# Side-chain swaps in a minibinder for an OmpR family regulator

The target is a DNA-binding response regulator of the OmpR family from Sphingobacteriaceae.

Target sequence: MDSVSFEKKQILIVDDEPSILKLLHFILSKEYRIHAVESGYKAHLWLEDGNFPDIIILDLHMPHFDGTSFLKSIKISGFYREIPVIILSAAEDLDQIVLNIPFKVEGYFPKPFNPEILKNKISSVLAEQQTSLAK

Starting binder: SSRPLRQMRKIARIMVYMVEKDTSPDAIRFLSFIIGDLREMLKEVPPEDKEEGLGYLQRLQRIEAVLLAQ

This is the structural model for those sequences.
Amino acid sequence: MDSVSFEKKQILIVDDEPSILKLLHFILSKEYRIHAVESGYKAHLWLEDGNFPDIIILDLHMPHFDGTSFLKSIKISGFYREIPVIILSAAEDLDQIVLNIPFKVEGYFPKPFNPEILKNKISSVLAEQQTSLAK
Amino acid sequence: SSRPLRQMRKIARIMVYMVEKDTSPDAIRFLSFIIGDLREMLKEVPPEDKEEGLGYLQRLQRIEAVLLAQ
């Protein structure tokens, strides 16, 4: 559906730490609709229920690859692969994640993060998506 | 280090960034809520990490005290 909307953009946040989900929700909910889940499995179920986010913020954790499995599942899907993804990861893991992720994502962002820099990245990605759809 | 300690460190650092830019009443109430979460996480921190975990909690508590005094 190609329409102009005044509703807030929808962010799906996937992170297994409850307090990080609360922080991201508090930081972002003034500008965006937030759906926050604690696992890739719950994120998958939410998508299967017919929900479609404008952007995904996905925590990857090196000892736990549930987020990695979720990323693979959306990138091989014809329906979901065009959804922009920002990866959050521990700063010490970021170089290895960048080298080992074989899929296009819109950016990699360390934890801990500066909320203002993260908000600016999200806005920039969504603005590029909107411009691309209008062409 | 233990998982609860690593999570406390990340949460505390993000909260410091947030309250440097947002000192509204809502942000202060959220800070108080997060202080409560850190207090609970500290209970799960093993003995060898307790001092560091307490440091993260106390840093946020000092910031809260300053903001509430304004």
């Amino acid at each position: 559906m190609d329409s102009v909307s005044f509703e807030k953009k929808q962010i799906l946040i996937v992170d297994d730490e409850p307090s990080i989900l609360k922080l991201l929700h508090f930081i972002l909910s003034k500008e965006y609709r937030i759906h926050a889940v604690e696992s890739g499995y719950k994120a998958h179920l939410w998508l299967e229920d017919g929900n479609f986010p404008d952007i995904i913020i996905l925590d990857l954790h090196m000892p736990h690859f549930d987020g990695t499995s979720f990323l693979k599942s959306i990138k091989i899907s014809g329906f979901y692969r065009e959804i922009p993804v920002i990866i959050l990861s521990a700063a010490e893991d970021l170089d290895q994640i960048v080298l080992n992720i074989p899929f296009k994502v819109e950016g990699y962002f360390p934890k801990p993060f500066n909320p203002e820099i993260l908000k600016n990245k999200i806005s920039s990605v969504l603005a590029e998506q909107q411009t691309s759809l209008a062409k | 280090s233990s998982r609860p300690l690593r999570q406390m460190r990340k949460i505390a650092r993000i909260m410091v960034y947030m309250v440097e830019k947002d000192t509204s009443p809502d942000a202060i109430r959220f800070l108080s809520f997060i202080i409560g979460d850190l207090r609970e996480m500290l209970k799960e921190v093993p003995p060898e990490d307790k001092e560091e975990g307490l440091g993260y909690l106390q840093r946020l508590q000092r910031i809260e005290a300053v903001l509430l005094a304004q």

Every structure and binding effect described here is computed rather than measured.

## 1. M15R

Problem: The starting binder is the first incumbent, the design to beat. Its Met15, in helix 1, rests against target Leu23. Would M15R bind less well?

Solution: Yes, far less well in the prediction, and no reliable binding pose emerges. A charge is probably unwelcome beside nonpolar Leu23. The incumbent stays.

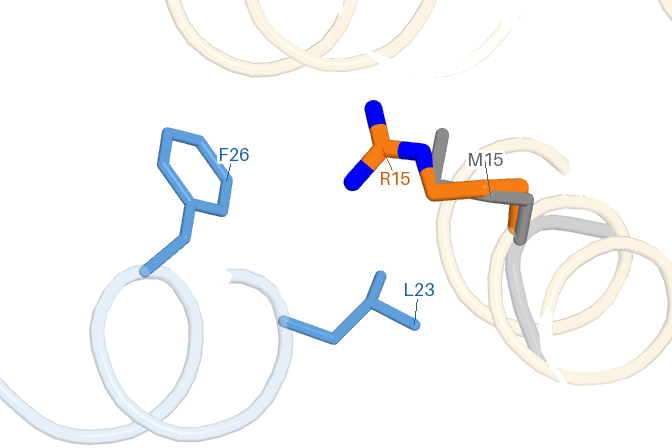
M15R overlaid on the incumbent's pose near target Leu23 and Phe26, with the old side chain gray, the new one orange and target residues blue. Each close-up shows one of several predicted models, with close polar atoms joined by dashes; the text follows the consensus of the predictions, so the two can differ.

## 2. F30L

Problem: Binder Phe30, in helix 2, touches target Lys22, Leu23 and Phe26. Suppose F30L is introduced. What happens to binding?

Solution: It is predicted to improve, and F30L is carried forward. Leu30 touches only Phe26, but binder Ile34 now reaches target Ser19 and Leu23. Although helix 1 loses some contact, the smaller side chain may let helix 2 settle better.

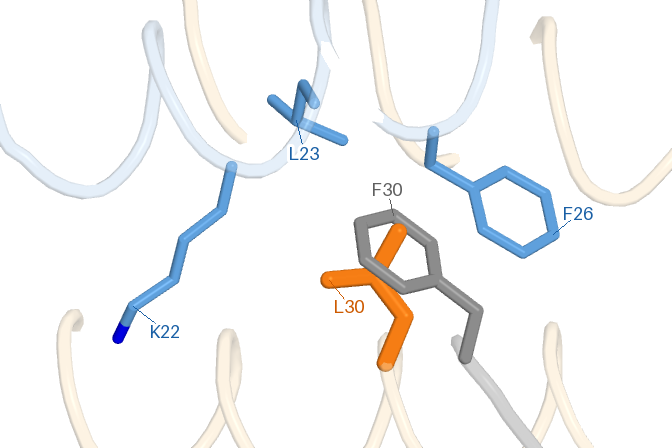
F30L beside target Lys22, Leu23 and Phe26.

## 3. I14S

Problem: Binder Ile14, in helix 1, sits among target Leu23, Pro112 and Phe113. Can I14S out-bind the incumbent?

Solution: No, it is predicted to fall short. Serine hydrogen-bonds to the Phe113 backbone but leaves Leu23 and Pro112. That bond apparently cannot replace the lost nonpolar packing.

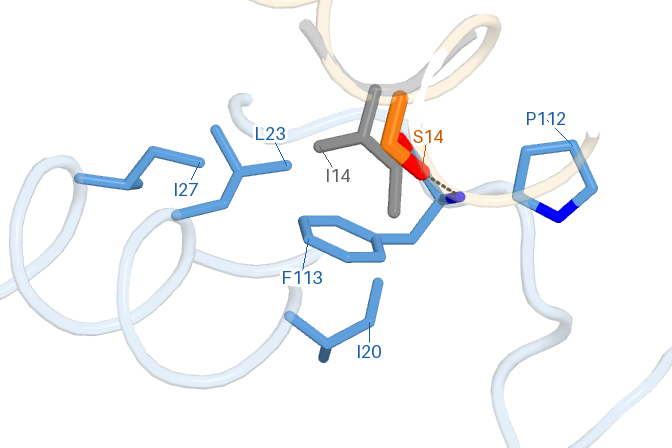
I14S among target Leu23, Pro112 and Phe113.

## 4. D26V

Problem: Binder Asp26, in helix 2, lies against target Phe26. Would the D26V candidate bind less well than the incumbent?

Solution: Yes, computed binding is far weaker, with no dependable pose. The contacts do not explain this, since valine would seem to suit an aromatic neighbour.

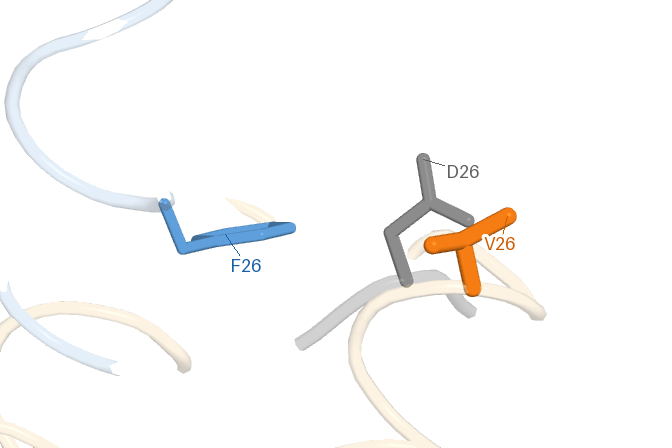
D26V beside target Phe26.

## 5. Y17N

Problem: Binder Tyr17, in helix 1, covers target Phe113, Asn114 and Pro115. What happens if Y17N is introduced?

Solution: Modelled binding weakens. Asparagine trades that packing for a hydrogen bond to the Phe113 backbone, and is probably too small and polar to cover the patch.

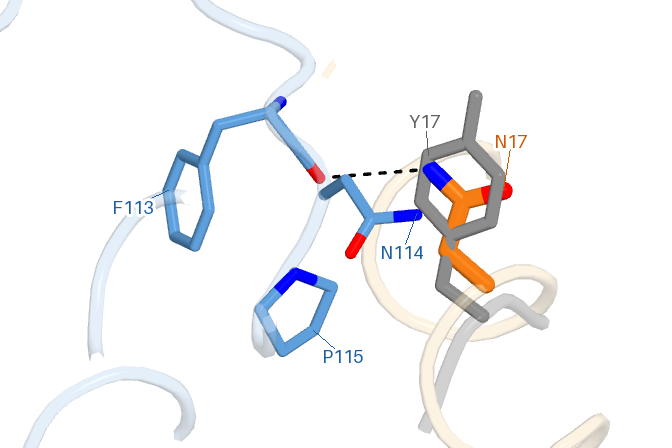
Y17N with target Phe113, Asn114 and Pro115.

## 6. D37E

Problem: Binder Asp37, in helix 2, hydrogen-bonds to target Ser19 and forms a salt bridge with Lys22. Can D37E beat the incumbent?

Solution: No, it is predicted to fall far short and cannot be placed reliably. The charge is unchanged, so glutamate's extra length may misalign these interactions.

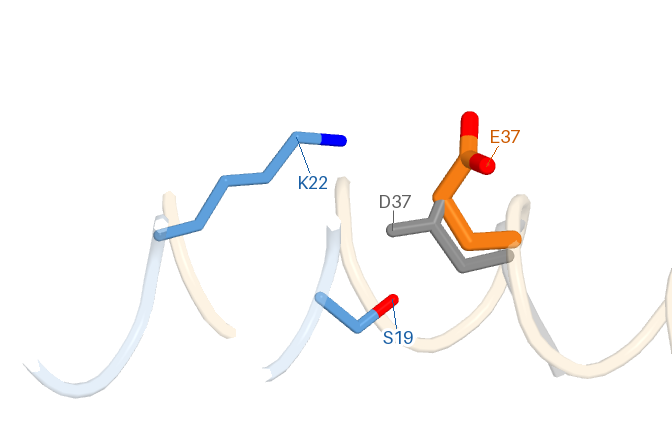
D37E overlaid on the incumbent's pose near target Ser19 and Lys22.

## 7. D37I

Problem: Binder Asp37 still pairs with target Ser19 and Lys22. Would D37I bind less well?

Solution: Yes, predicted binding drops sharply, and the pose is uncertain. Isoleucine's side chain offers neither a hydrogen bond nor a charge, which likely explains the loss.

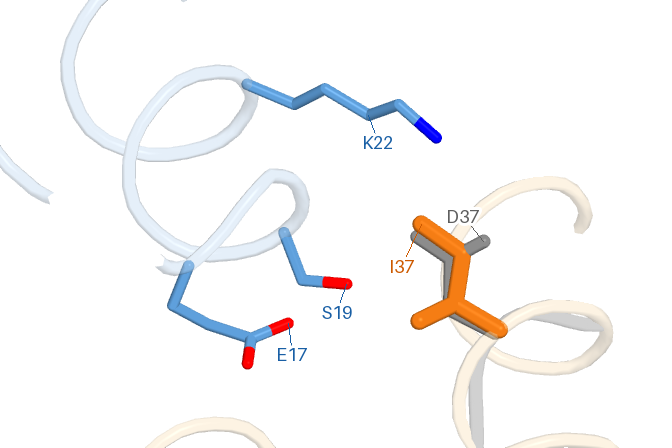
D37I overlaid on the incumbent's pose near target Glu17, Ser19 and Lys22.

## 8. Q7Y

Problem: Binder Gln7, in helix 1, only grazes target Glu17. Suppose Q7Y is made. How does binding respond?

Solution: It is expected to weaken greatly, and no convincing complex forms. So light a contact does not explain this, though the ring may lack room.

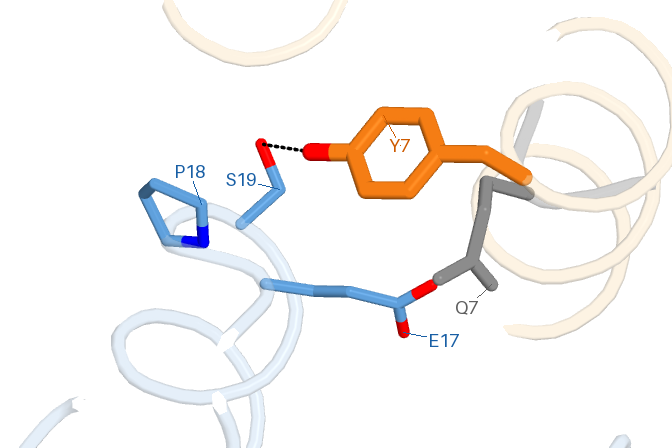
Q7Y near target Glu17, Pro18 and Ser19.

## 9. K10Y

Problem: Binder Lys10, in helix 1, leans on target Lys111. Can K10Y out-bind the incumbent?

Solution: Yes, by a wide predicted margin, making F30L+K10Y the incumbent. Tyr10 lies against target Ala90, Lys111 and Pro112 and hydrogen-bonds to Glu92, which also gains a salt bridge with binder Arg9. The swap plausibly replaces like-charge repulsion with broader packing and a polar anchor.

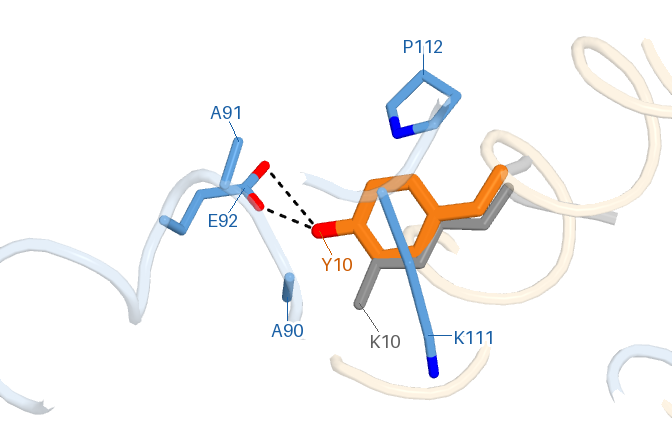
K10Y with target Ala90, Glu92, Lys111 and Pro112.

## 10. Y17L

Problem: Binder Tyr17 spans target Phe113, Asn114 and Pro115. Would Y17L bind less well than the incumbent?

Solution: No, it is predicted to bind about as well, and the incumbent stays. Leucine loses Phe113 but keeps Asn114 and Pro115, suggesting that nonpolar bulk matters more here than an aromatic ring.

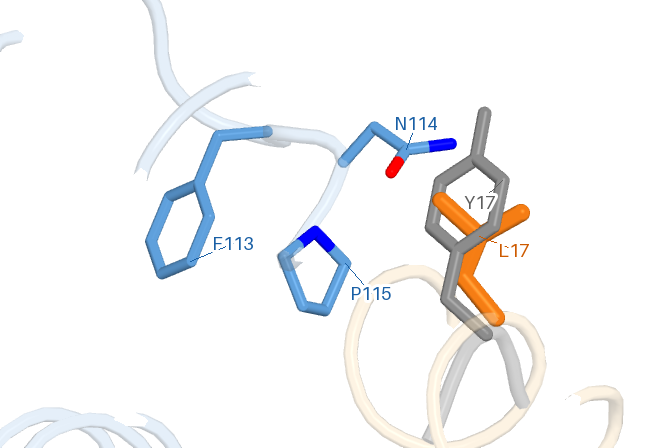
Y17L beside target Phe113, Asn114 and Pro115.

## 11. L30R

Problem: Binder Leu30 touches target Phe26. What happens to binding with L30R?

Solution: It weakens greatly in the prediction. Arginine still meets Phe26, but binder Arg9 and Tyr10 lose their bonds to target Glu92. A long cation near target Lys22 may shift the whole binder.

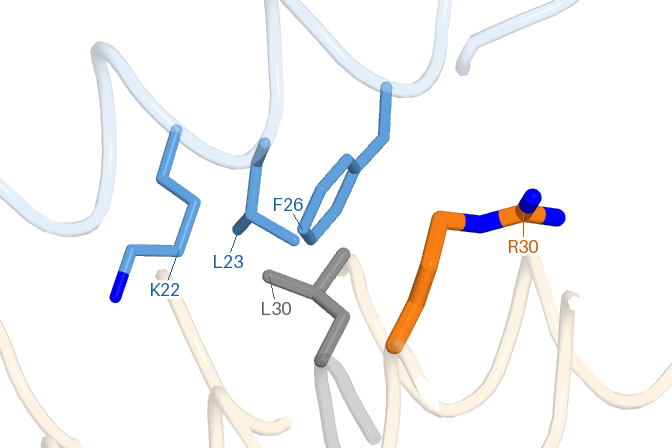
L30R near target Lys22, Leu23 and Phe26.

## 12. M18F

Problem: Binder Met18, in helix 1, nestles against target Leu23, Phe26 and Ile27. Can M18F bind more tightly than the incumbent?

Solution: No, its computed binding is weaker. The ring keeps Phe26 and Ile27 but not Leu23, and binder Ala27 parts from target Phe26. Its rigid bulk may nudge the helices apart.

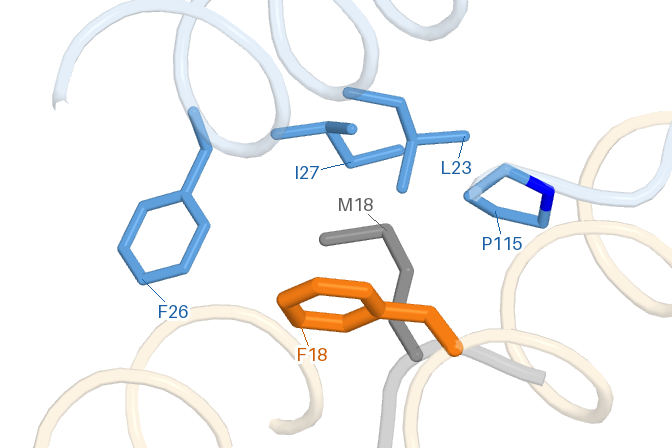
M18F among target Leu23, Phe26 and Ile27.

## 13. D22S

Problem: Binder Asp22, in the loop after helix 1, contacts target Phe26. Would D22S bind less well?

Solution: Yes, it is predicted to bind less well. Serine makes no lasting contact with the target, perhaps because it is too short to reach.

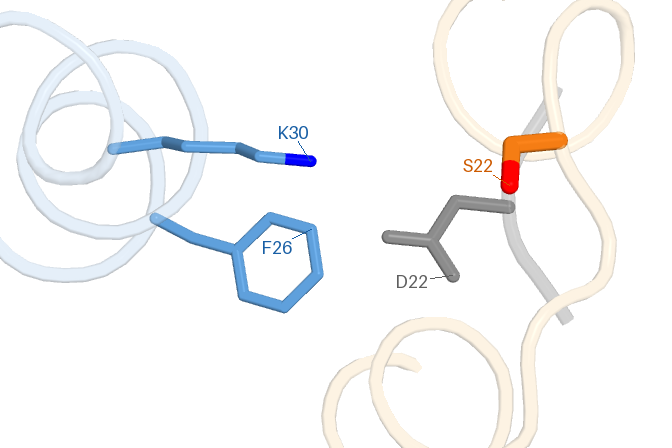
D22S near target Phe26 and Lys30.

## 14. I14L

Problem: Binder Ile14 fits between target Leu23, Pro112 and Phe113. Suppose I14L is introduced. What follows for binding?

Solution: A large loss is predicted. Leucine gives up Pro112, while binder Tyr10 exchanges target Ala90 and Glu92 for Ile20 and Phe113, and binder Arg9 loses its salt bridge. Merely moving a branch point seems to unsettle the neighbouring contacts.

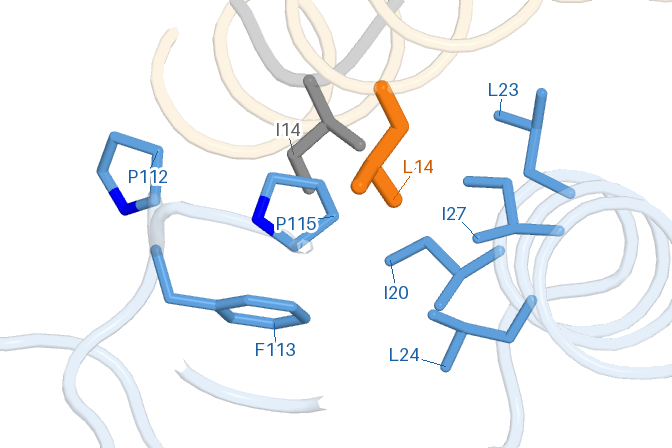
I14L among target Ile20, Leu23, Pro112 and Phe113.

## 15. R3V

Problem: Binder Arg3, early in helix 1, hydrogen-bonds to target His61. Can R3V out-bind the incumbent?

Solution: No, it is modelled as far weaker. Valine finds no stable partner, and binder Asp37 loses its bridge to target Lys22 and lies near like-charged Glu17. Arg3 may help hold the binder in register.

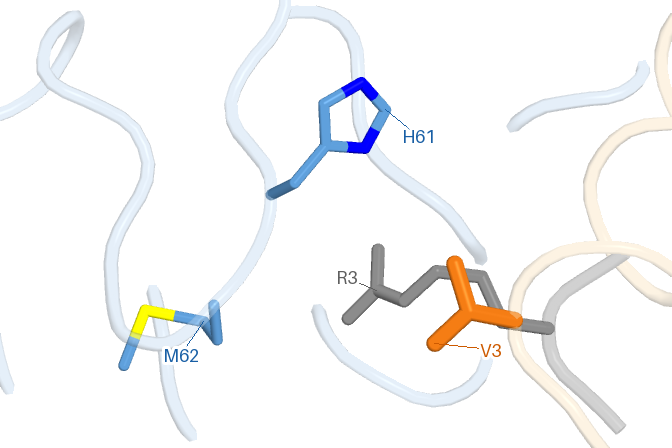
R3V near target His61 and Met62.

## 16. I14R

Problem: Binder Ile14 remains against target Leu23, Pro112 and Phe113. Would the I14R candidate bind less well?

Solution: Yes, predicted binding is far poorer, without a trustworthy pose. This nonpolar pocket probably cannot house a long, charged side chain.

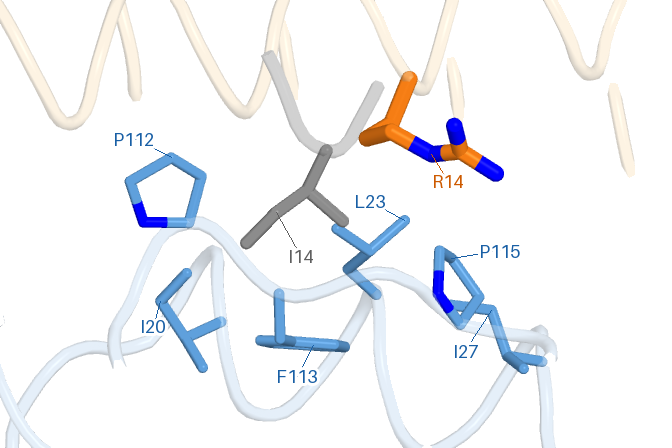
I14R with target Leu23, Pro112 and Phe113.

## 17. I14N

Problem: Suppose I14N replaces the same binder isoleucine facing target Leu23, Pro112 and Phe113. What happens to binding?

Solution: It is expected to weaken greatly. Asparagine keeps those neighbours and hydrogen-bonds to the Phe113 backbone, but binder Tyr10 loses its bond to target Glu92, and binder Tyr17 and Met18 lose some packing. Burying an amide likely costs more than the new bond returns.

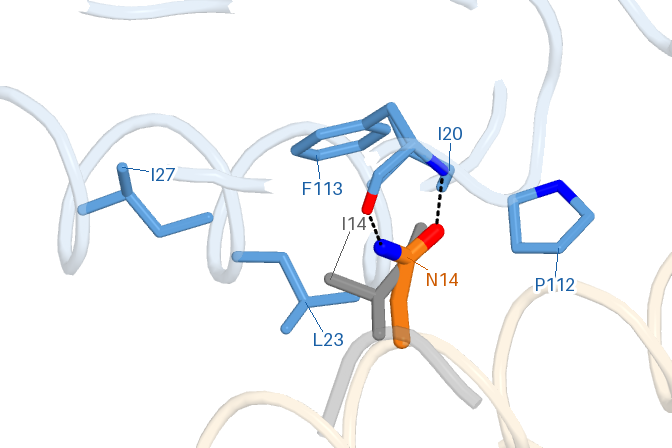
I14N beside target Leu23, Pro112 and Phe113.

## 18. M18I

Problem: Binder Met18 contacts target Leu23, Phe26 and Ile27. Can M18I out-bind the incumbent?

Solution: Yes, it is predicted to, and the swap is kept. Isoleucine touches Phe26 and Ile27, just as phenylalanine does, so these contacts alone do not explain the gain. Its compact shape may fit better.

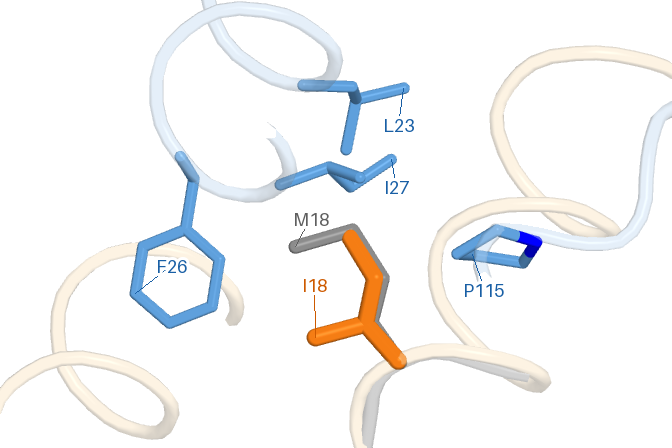
M18I among target Leu23, Phe26 and Ile27.

## What the target wants

The best candidate overall is K10Y+M18I+F30L, predicted to bind far better than the starting design.

Final binder: SSRPLRQMRYIARIMVYIVEKDTSPDAIRLLSFIIGDLREMLKEVPPEDKEEGLGYLQRLQRIEAVLLAQ

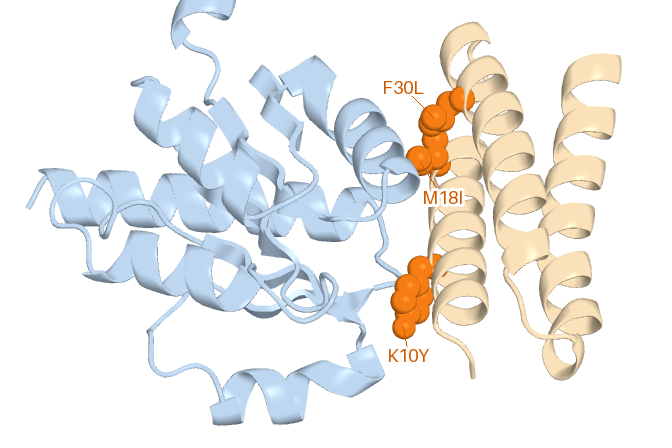
The final complex, with the target pale blue, the binder pale orange and the K10Y+M18I+F30L side chains as orange spheres.

The predictions favor a closely fitted nonpolar core over target Leu23, Phe26, Ile27 and the stretch from Pro112 to Pro115. On the binder, that means isoleucine at 14 and 18, methionine at 15, leucine at 30, and tyrosine or leucine at 17.

Around that core, they favor binder Tyr10 and Arg9 engaging target Glu92, and a short acid, binder Asp37, meeting target Ser19 and Lys22. They also favor keeping binder Gln7, Asp22, Asp26 and Arg3, which pairs with target Asp16 in the final model.

They disfavor arginine at binder positions 14, 15 and 30, small polar residues at 14 and 17, and aromatic rings at 7, 18 and 30. Even conservative swaps need caution, since I14L and D37E preserve the chemistry yet cost heavily in predicted binding.